# A nanobody against a Pseudomonadota transcription elongation factor

Target, a transcription elongation factor from Pseudomonadota: MSSAFTKEQDDDELRMELPDRPISPHRNLVTPEGFALIEAELARLHKELEAAQAQDDKAAAARAARDFRYWSARRASAEIVRPIPDHEQARFGHRIVIEDESGKRQSFRLVGEDEADPAKGLIPYVAPLAKALLGKSVGDGVEVIHHSARIVEIG

Starting nanobody, numbered sequentially along the chain: EVQLVESGGGLVQPGGSLRLSCAASGFSFNLLFPIGWVRRAPGKGEELVARINYLEDTTSYADSVKGRFTISADISKNTAYLQMNSLRVEDTAVYYCARMYIGPGGRSATIDYWGQGTLVTVSS

All structures and binding outcomes described here were predicted computationally, and none was measured.

## The CDR1 loop

The first trial introduced Leu32Asp, following which the binder was predicted to bind far more weakly than the starting design. Leu32 had rested against target Phe108, Pro118 and Gly121, and the variant could not be placed reliably on the target. A carboxylate probably paid too much to shed its water against this largely nonpolar patch.

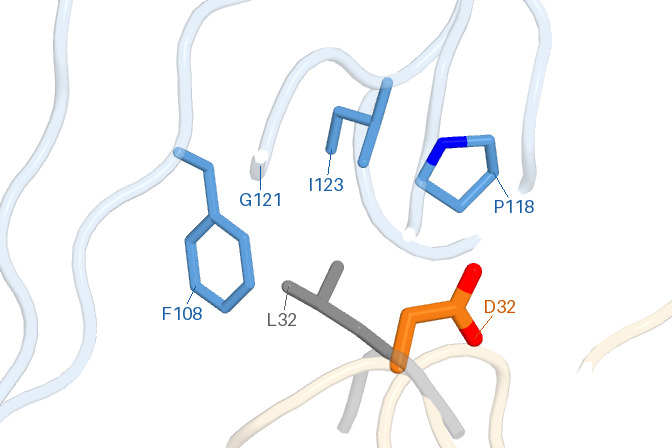
Leu32Asp overlaid on the earlier pose, with the old side chain gray, the new one orange, and target Phe108, Pro118, Gly121 and Ile123 blue. Here and below, any dashes link polar atoms that lie close in one sampled model; only those that persist from model to model count as bonds in the text.

The Phe29Gln and Phe33Trp variant, set against the starting design, was modelled as a much weaker binder. The backbone of Phe29 had hydrogen-bonded to target Lys104, while Phe33 had touched target Ala119. No dependable complex emerged, so the loss of one ring could not be separated from the enlargement of the other.

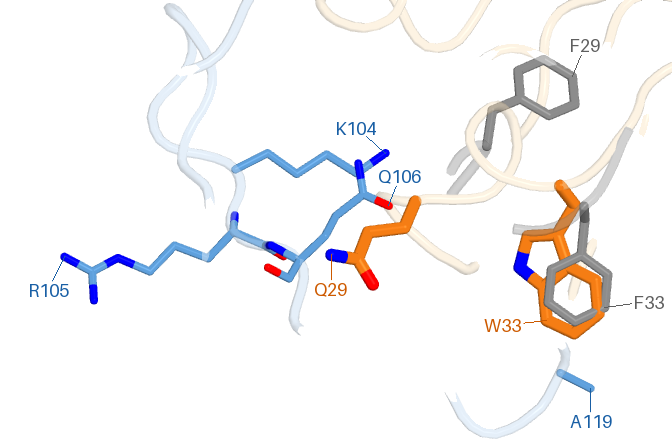
Phe29Gln and Phe33Trp on the earlier pose, near target Lys104, Gln106 and Ala119.

If tested, Phe29Val with Leu32Lys would be expected to fall far behind the starting design. Its binding mode was uncertain. Valine could in principle keep the backbone bond to target Lys104, whereas lysine brought a charge to the patch around target Phe108. Together with the aspartate result, this suggested that position 32 disfavored either charge, although Val29 may have contributed.

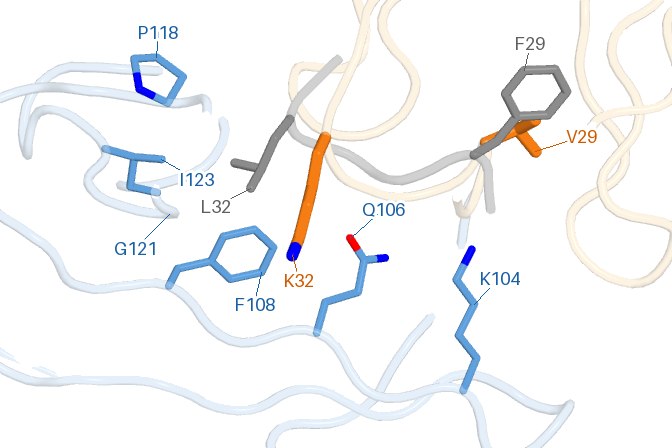
Phe29Val and Leu32Lys on the earlier pose, near target Lys104, Phe108 and Pro118.

## CDR2 and the neighboring loops

With Ile52Phe in CDR2 and Thr110Ala in CDR3 applied, predicted binding was greatly reduced. Ile52 had lain against target Ile145, while Thr110 had made no lasting contact. An aromatic ring may have been too bulky for that aliphatic pairing, but the variant lacked a trustworthy structure and neither mutation was tried alone.

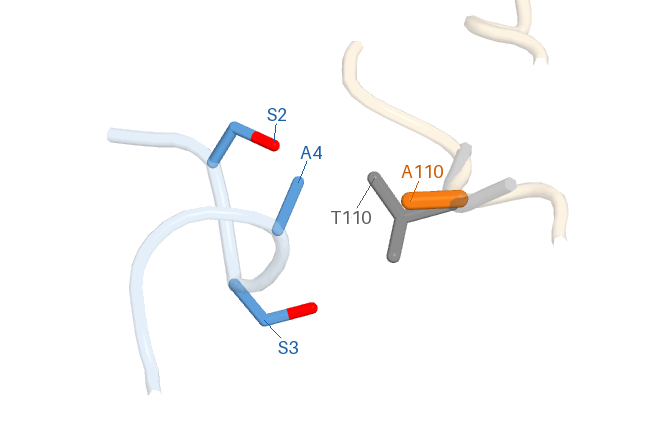
Thr110Ala on the earlier pose, with target Ser2, Ser3 and Ala4.

Following Leu55Ala in CDR2, the nanobody was computed to bind far more weakly. Leu55 had nestled among target Pro118, Ile123, Ala127 and Leu129, sharing a main-chain hydrogen bond with the last. The variant found no convincing position, presumably because a methyl group left much of this hydrophobic site unfilled.

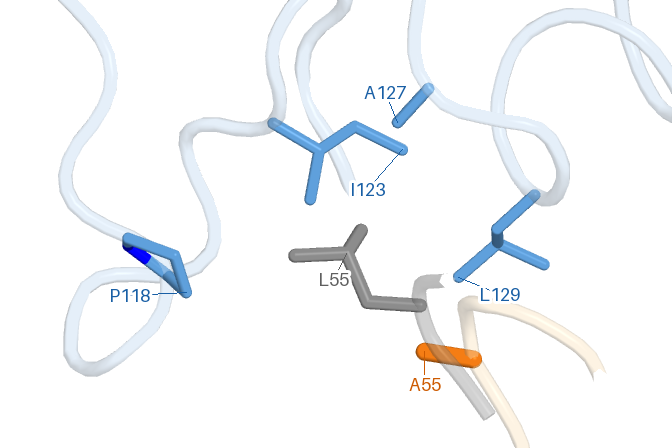
Leu55Ala on the earlier pose, among target Pro118, Ile123, Ala127 and Leu129.

Compared with the starting design, the Leu31Val and Tyr54Phe variant was predicted to bind much less tightly. Leu31 in CDR1 had reached target Gln106, Phe108, Leu129, Val144 and His147, and Tyr54 in CDR2 had met target Ile145. The new complex was poorly defined. The shorter valine may have failed to span this surface, though loss of the tyrosine hydroxyl could also have mattered.

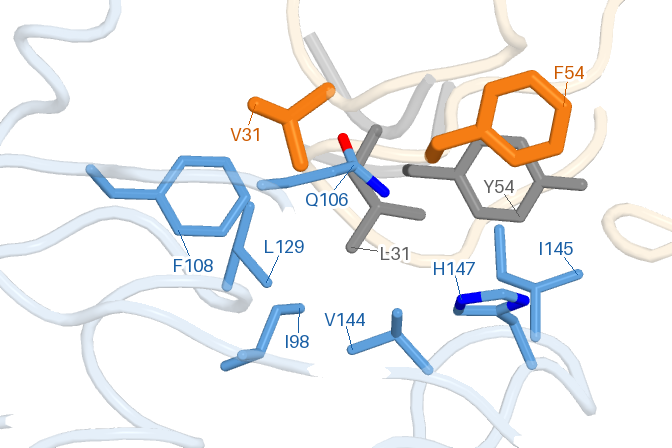
Leu31Val and Tyr54Phe on the earlier pose, near target Phe108, Leu129, Ile145 and His147.

In a test, Pro104Leu in CDR3 would be expected to finish far behind the starting design. The proline had leaned on target Asp117, and its neighbor Gly105 had formed a main-chain hydrogen bond with target Ala116. The variant had no clear orientation, perhaps because proline's restricted backbone had helped to shape the loop.

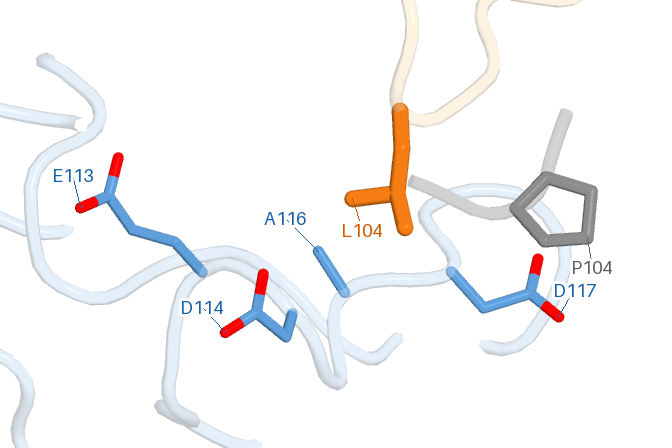
Pro104Leu on the earlier pose, near target Glu113, Asp114, Ala116 and Asp117.

With Phe29Tyr and Tyr101His in place, modelled binding was sharply reduced. Phe29 had bonded to target Lys104 through its backbone, and Tyr101 in CDR3 had touched target Ala119. Those contacts did not explain so large a loss, and the variant gave no reliable structure to inspect.

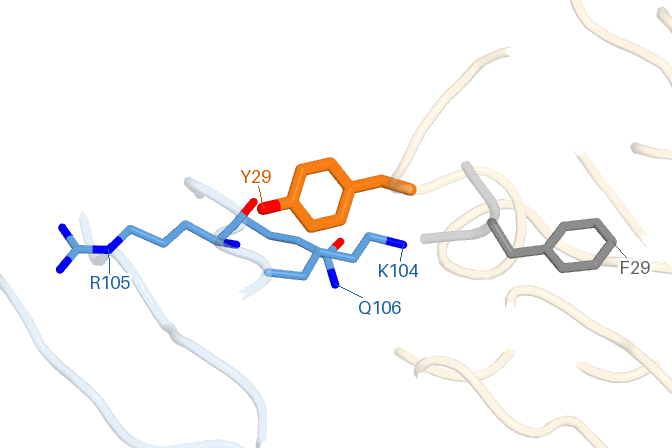
Phe29Tyr on the earlier pose, beside target Lys104, Arg105 and Gln106.

Following Asp57Ala in CDR2, the binder was predicted to bind far more strongly. Asp57 had touched target Pro128 and Val144 and hydrogen-bonded to the backbone of target Ile145, whereas alanine kept only the Pro128 contact. Target Val144 now met binder Tyr54 instead of Leu31, and binder Phe33 reached target Pro118. The hydrogen bond had probably not repaid the cost of holding a charge among nonpolar residues. This variant became the best design so far.

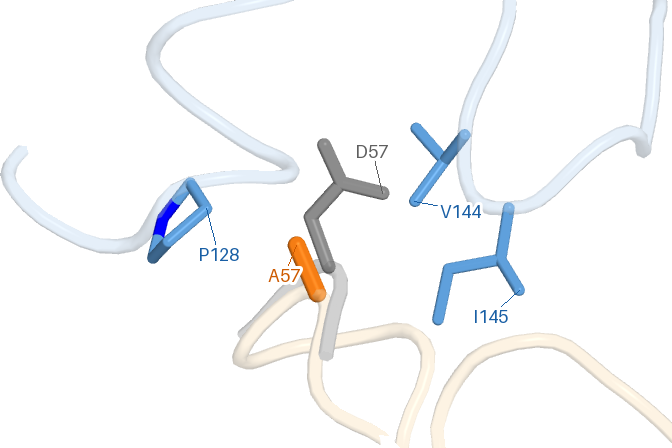
Asp57Ala beside target Pro128, Val144 and Ile145.

## The target surface from Gln106 to Leu129

Against the Ala57 design, a variant adding Phe33Tyr and Ala109Ile was modelled as the tighter binder. Tyr33 stayed on target Ala119 but lost the contact with Pro118, and binder Asn30 came to rest on target Gln106. Position 109 in CDR3 had no persistent contact before or after. The gain may therefore have been indirect and could not be assigned to either mutation. Both were carried forward.

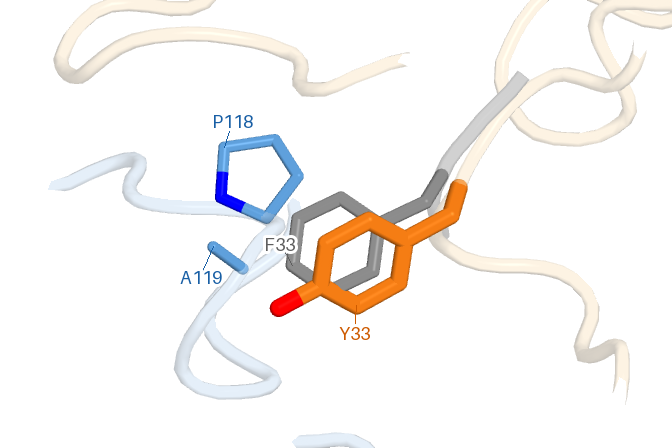
Phe33Tyr beside target Pro118 and Ala119.

Were Leu31Phe and Tyr54Arg tested together, they would be expected to trail the best design so far by a wide margin. The variant could not be positioned with confidence. Phenylalanine may have crowded the leucine's site by target Phe108 and Leu129, and arginine put a charge where tyrosine had covered target Val144 and Ile145. Either could have been responsible.

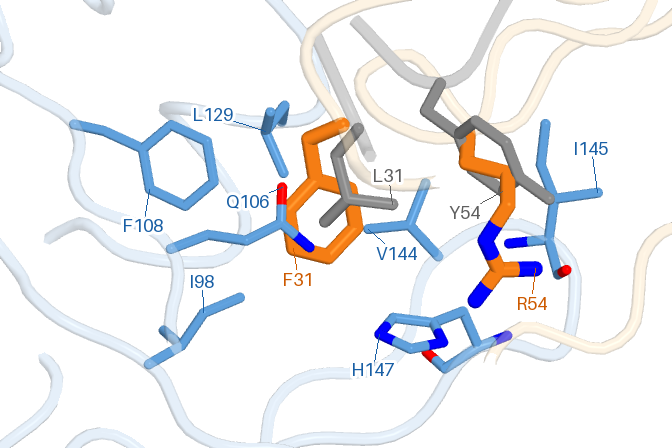
Leu31Phe and Tyr54Arg on the earlier pose, near target Phe108, Leu129, Val144 and Ile145.

With Leu31Gly and Tyr101Phe applied, computed binding was greatly reduced, and no credible complex formed. Phenylalanine preserved the ring that had touched target Ala119. Glycine, however, removed the whole side chain that had contacted target Phe108, Leu129 and His147, making it the likelier cause, though the pairing left this unproven.

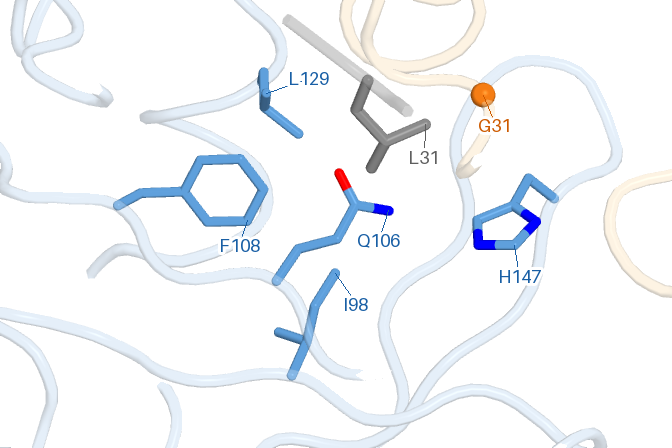
Leu31Gly on the earlier pose, near target Gln106, Phe108, Leu129 and His147.

Following Leu55Tyr, the nanobody was predicted to bind much more weakly. Tyrosine retained the main-chain bond to target Leu129 and the contacts with target Pro118, Ile123, Pro124 and Ala127, but no longer packed against Leu129. A large ring with a polar tip apparently fitted this site poorly, even though most contacts survived.

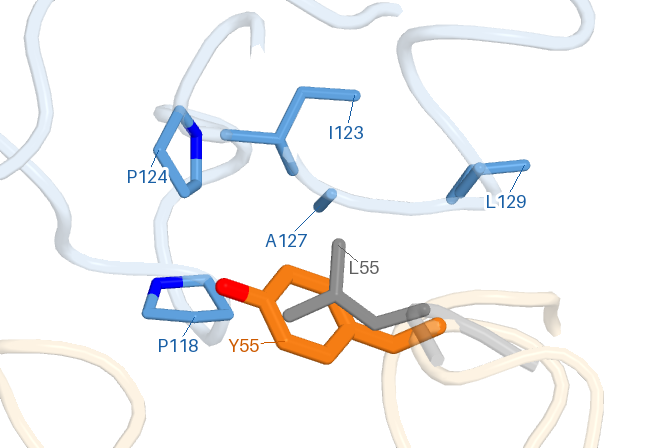
Leu55Tyr among target Pro118, Ile123, Pro124, Ala127 and Leu129.

The Leu31Pro variant, relative to the best design so far, was computed to be a far weaker binder, and its placement was unresolved. Proline lacks an amide hydrogen and constrains the main chain, so it may have disrupted the backbone bond to target Gln106. It also lacks the reach that had brought leucine to target Phe108 and Leu129.

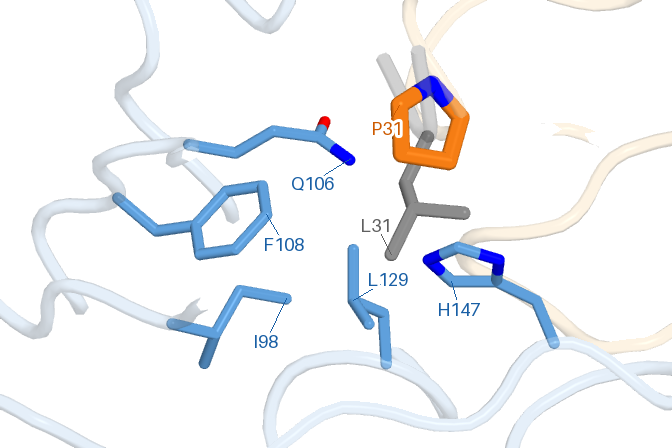
Leu31Pro on the earlier pose, near target Gln106, Phe108, Leu129 and His147.

If tested, Leu55Ile with Tyr101Lys would be expected to come out ahead of the best design so far. Ile55 kept the contacts with target Pro118 and Ile123 and the main-chain bond to Leu129, but gave up packing against Pro124, Ala127 and Leu129. Lys101 touched target Ala119 as tyrosine had. The contacts did not explain the gain, and neither mutation was isolated. Both were retained.

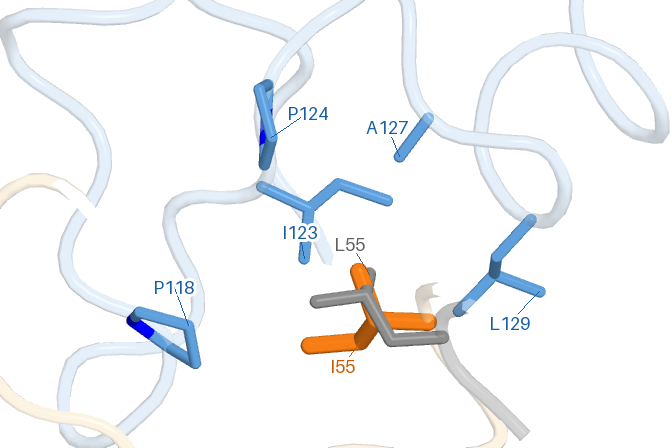
Leu55Ile with target Pro118, Ile123, Pro124, Ala127 and Leu129.

## The loops facing target Pro118, Ala119 and Arg21

With Ile102Met applied in CDR3, predicted binding was roughly maintained. Methionine lay against target Pro118 just as isoleucine had, suggesting that either nonpolar side chain could serve. The mutation was not carried forward.

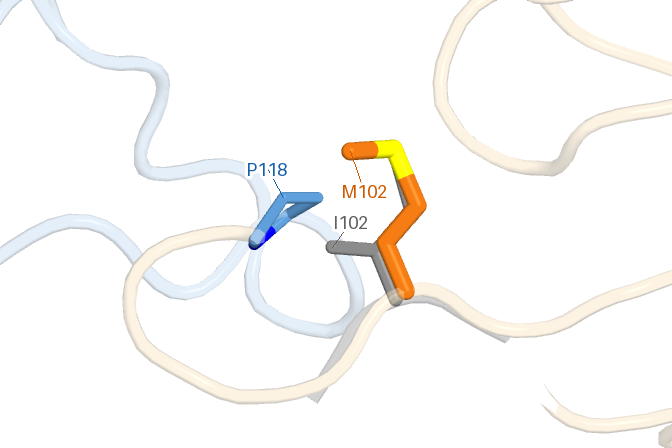
Ile102Met beside target Pro118.

Following Tyr33Trp and Arg107Tyr, the binder was modelled to bind about as strongly as before. Trp33 kept the contact with target Ala119. Arg107 in CDR3 had sat near the like charge of target Arg21, whereas tyrosine only grazed target Tyr70. Removing the apparent repulsion brought no net benefit, although the mutations could have offset each other. Tryptophan was tolerated here, so its earlier loss alongside Phe29Gln may have reflected that partner or the different background. Neither mutation was kept.

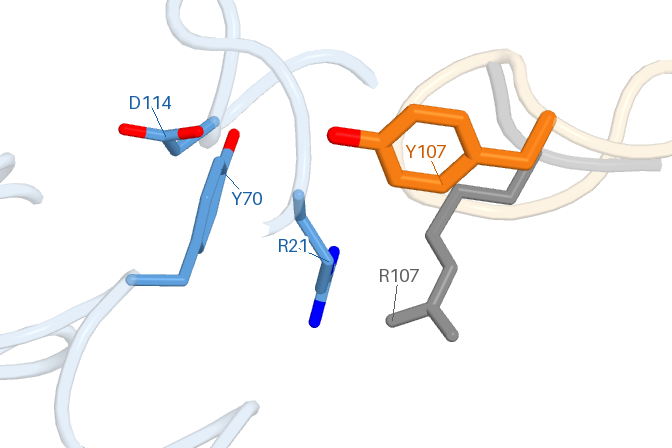
Arg107Tyr with target Arg21, Tyr70 and Asp114.

## The interface as a whole

The best design overall carried Phe33Tyr, Leu55Ile, Asp57Ala, Tyr101Lys and Ala109Ile. Its interface was modelled with confidence, and it was predicted to bind far more strongly than the starting design.

Its sequence: EVQLVESGGGLVQPGGSLRLSCAASGFSFNLLYPIGWVRRAPGKGEELVARINYIEATTSYADSVKGRFTISADISKNTAYLQMNSLRVEDTAVYYCARMKIGPGGRSITIDYWGQGTLVTVSS

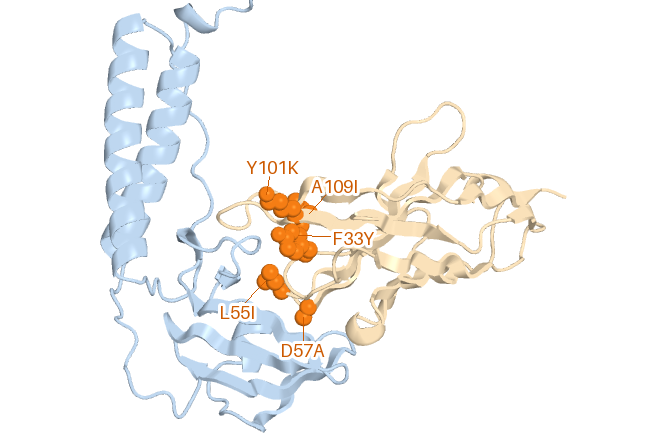
The final complex, with the target pale blue, the binder pale orange and the side chains that differ from the start as orange spheres.

The predictions favored medium-sized aliphatic side chains against the target's hydrophobic surface around Phe108, Pro118, Ile123 and Leu129. On the binder, this meant leucine at positions 31 and 32 and leucine or isoleucine at 55. Beside target Pro128, they strongly preferred a small, uncharged alanine to aspartate at binder position 57, even at the price of a hydrogen bond. Binder Ile52 and Tyr54 covered target Ile145, while the backbone at binder positions 31, 55 and 105 bonded to target Gln106, Leu129 and Ala116, respectively.

Other binder positions appeared more permissive, accepting different aromatic rings at 33, tyrosine or lysine at 101, and isoleucine or methionine at 102. The predictions argued against charge at 32, alanine or tyrosine at 55, proline at 31, and leucine in place of Pro104. Every other variant that altered Leu31, or that altered Phe29, Ile52 or Tyr54, also fared far worse. Those mutations always came in pairs, so keeping these residues was the cautious reading rather than an established requirement.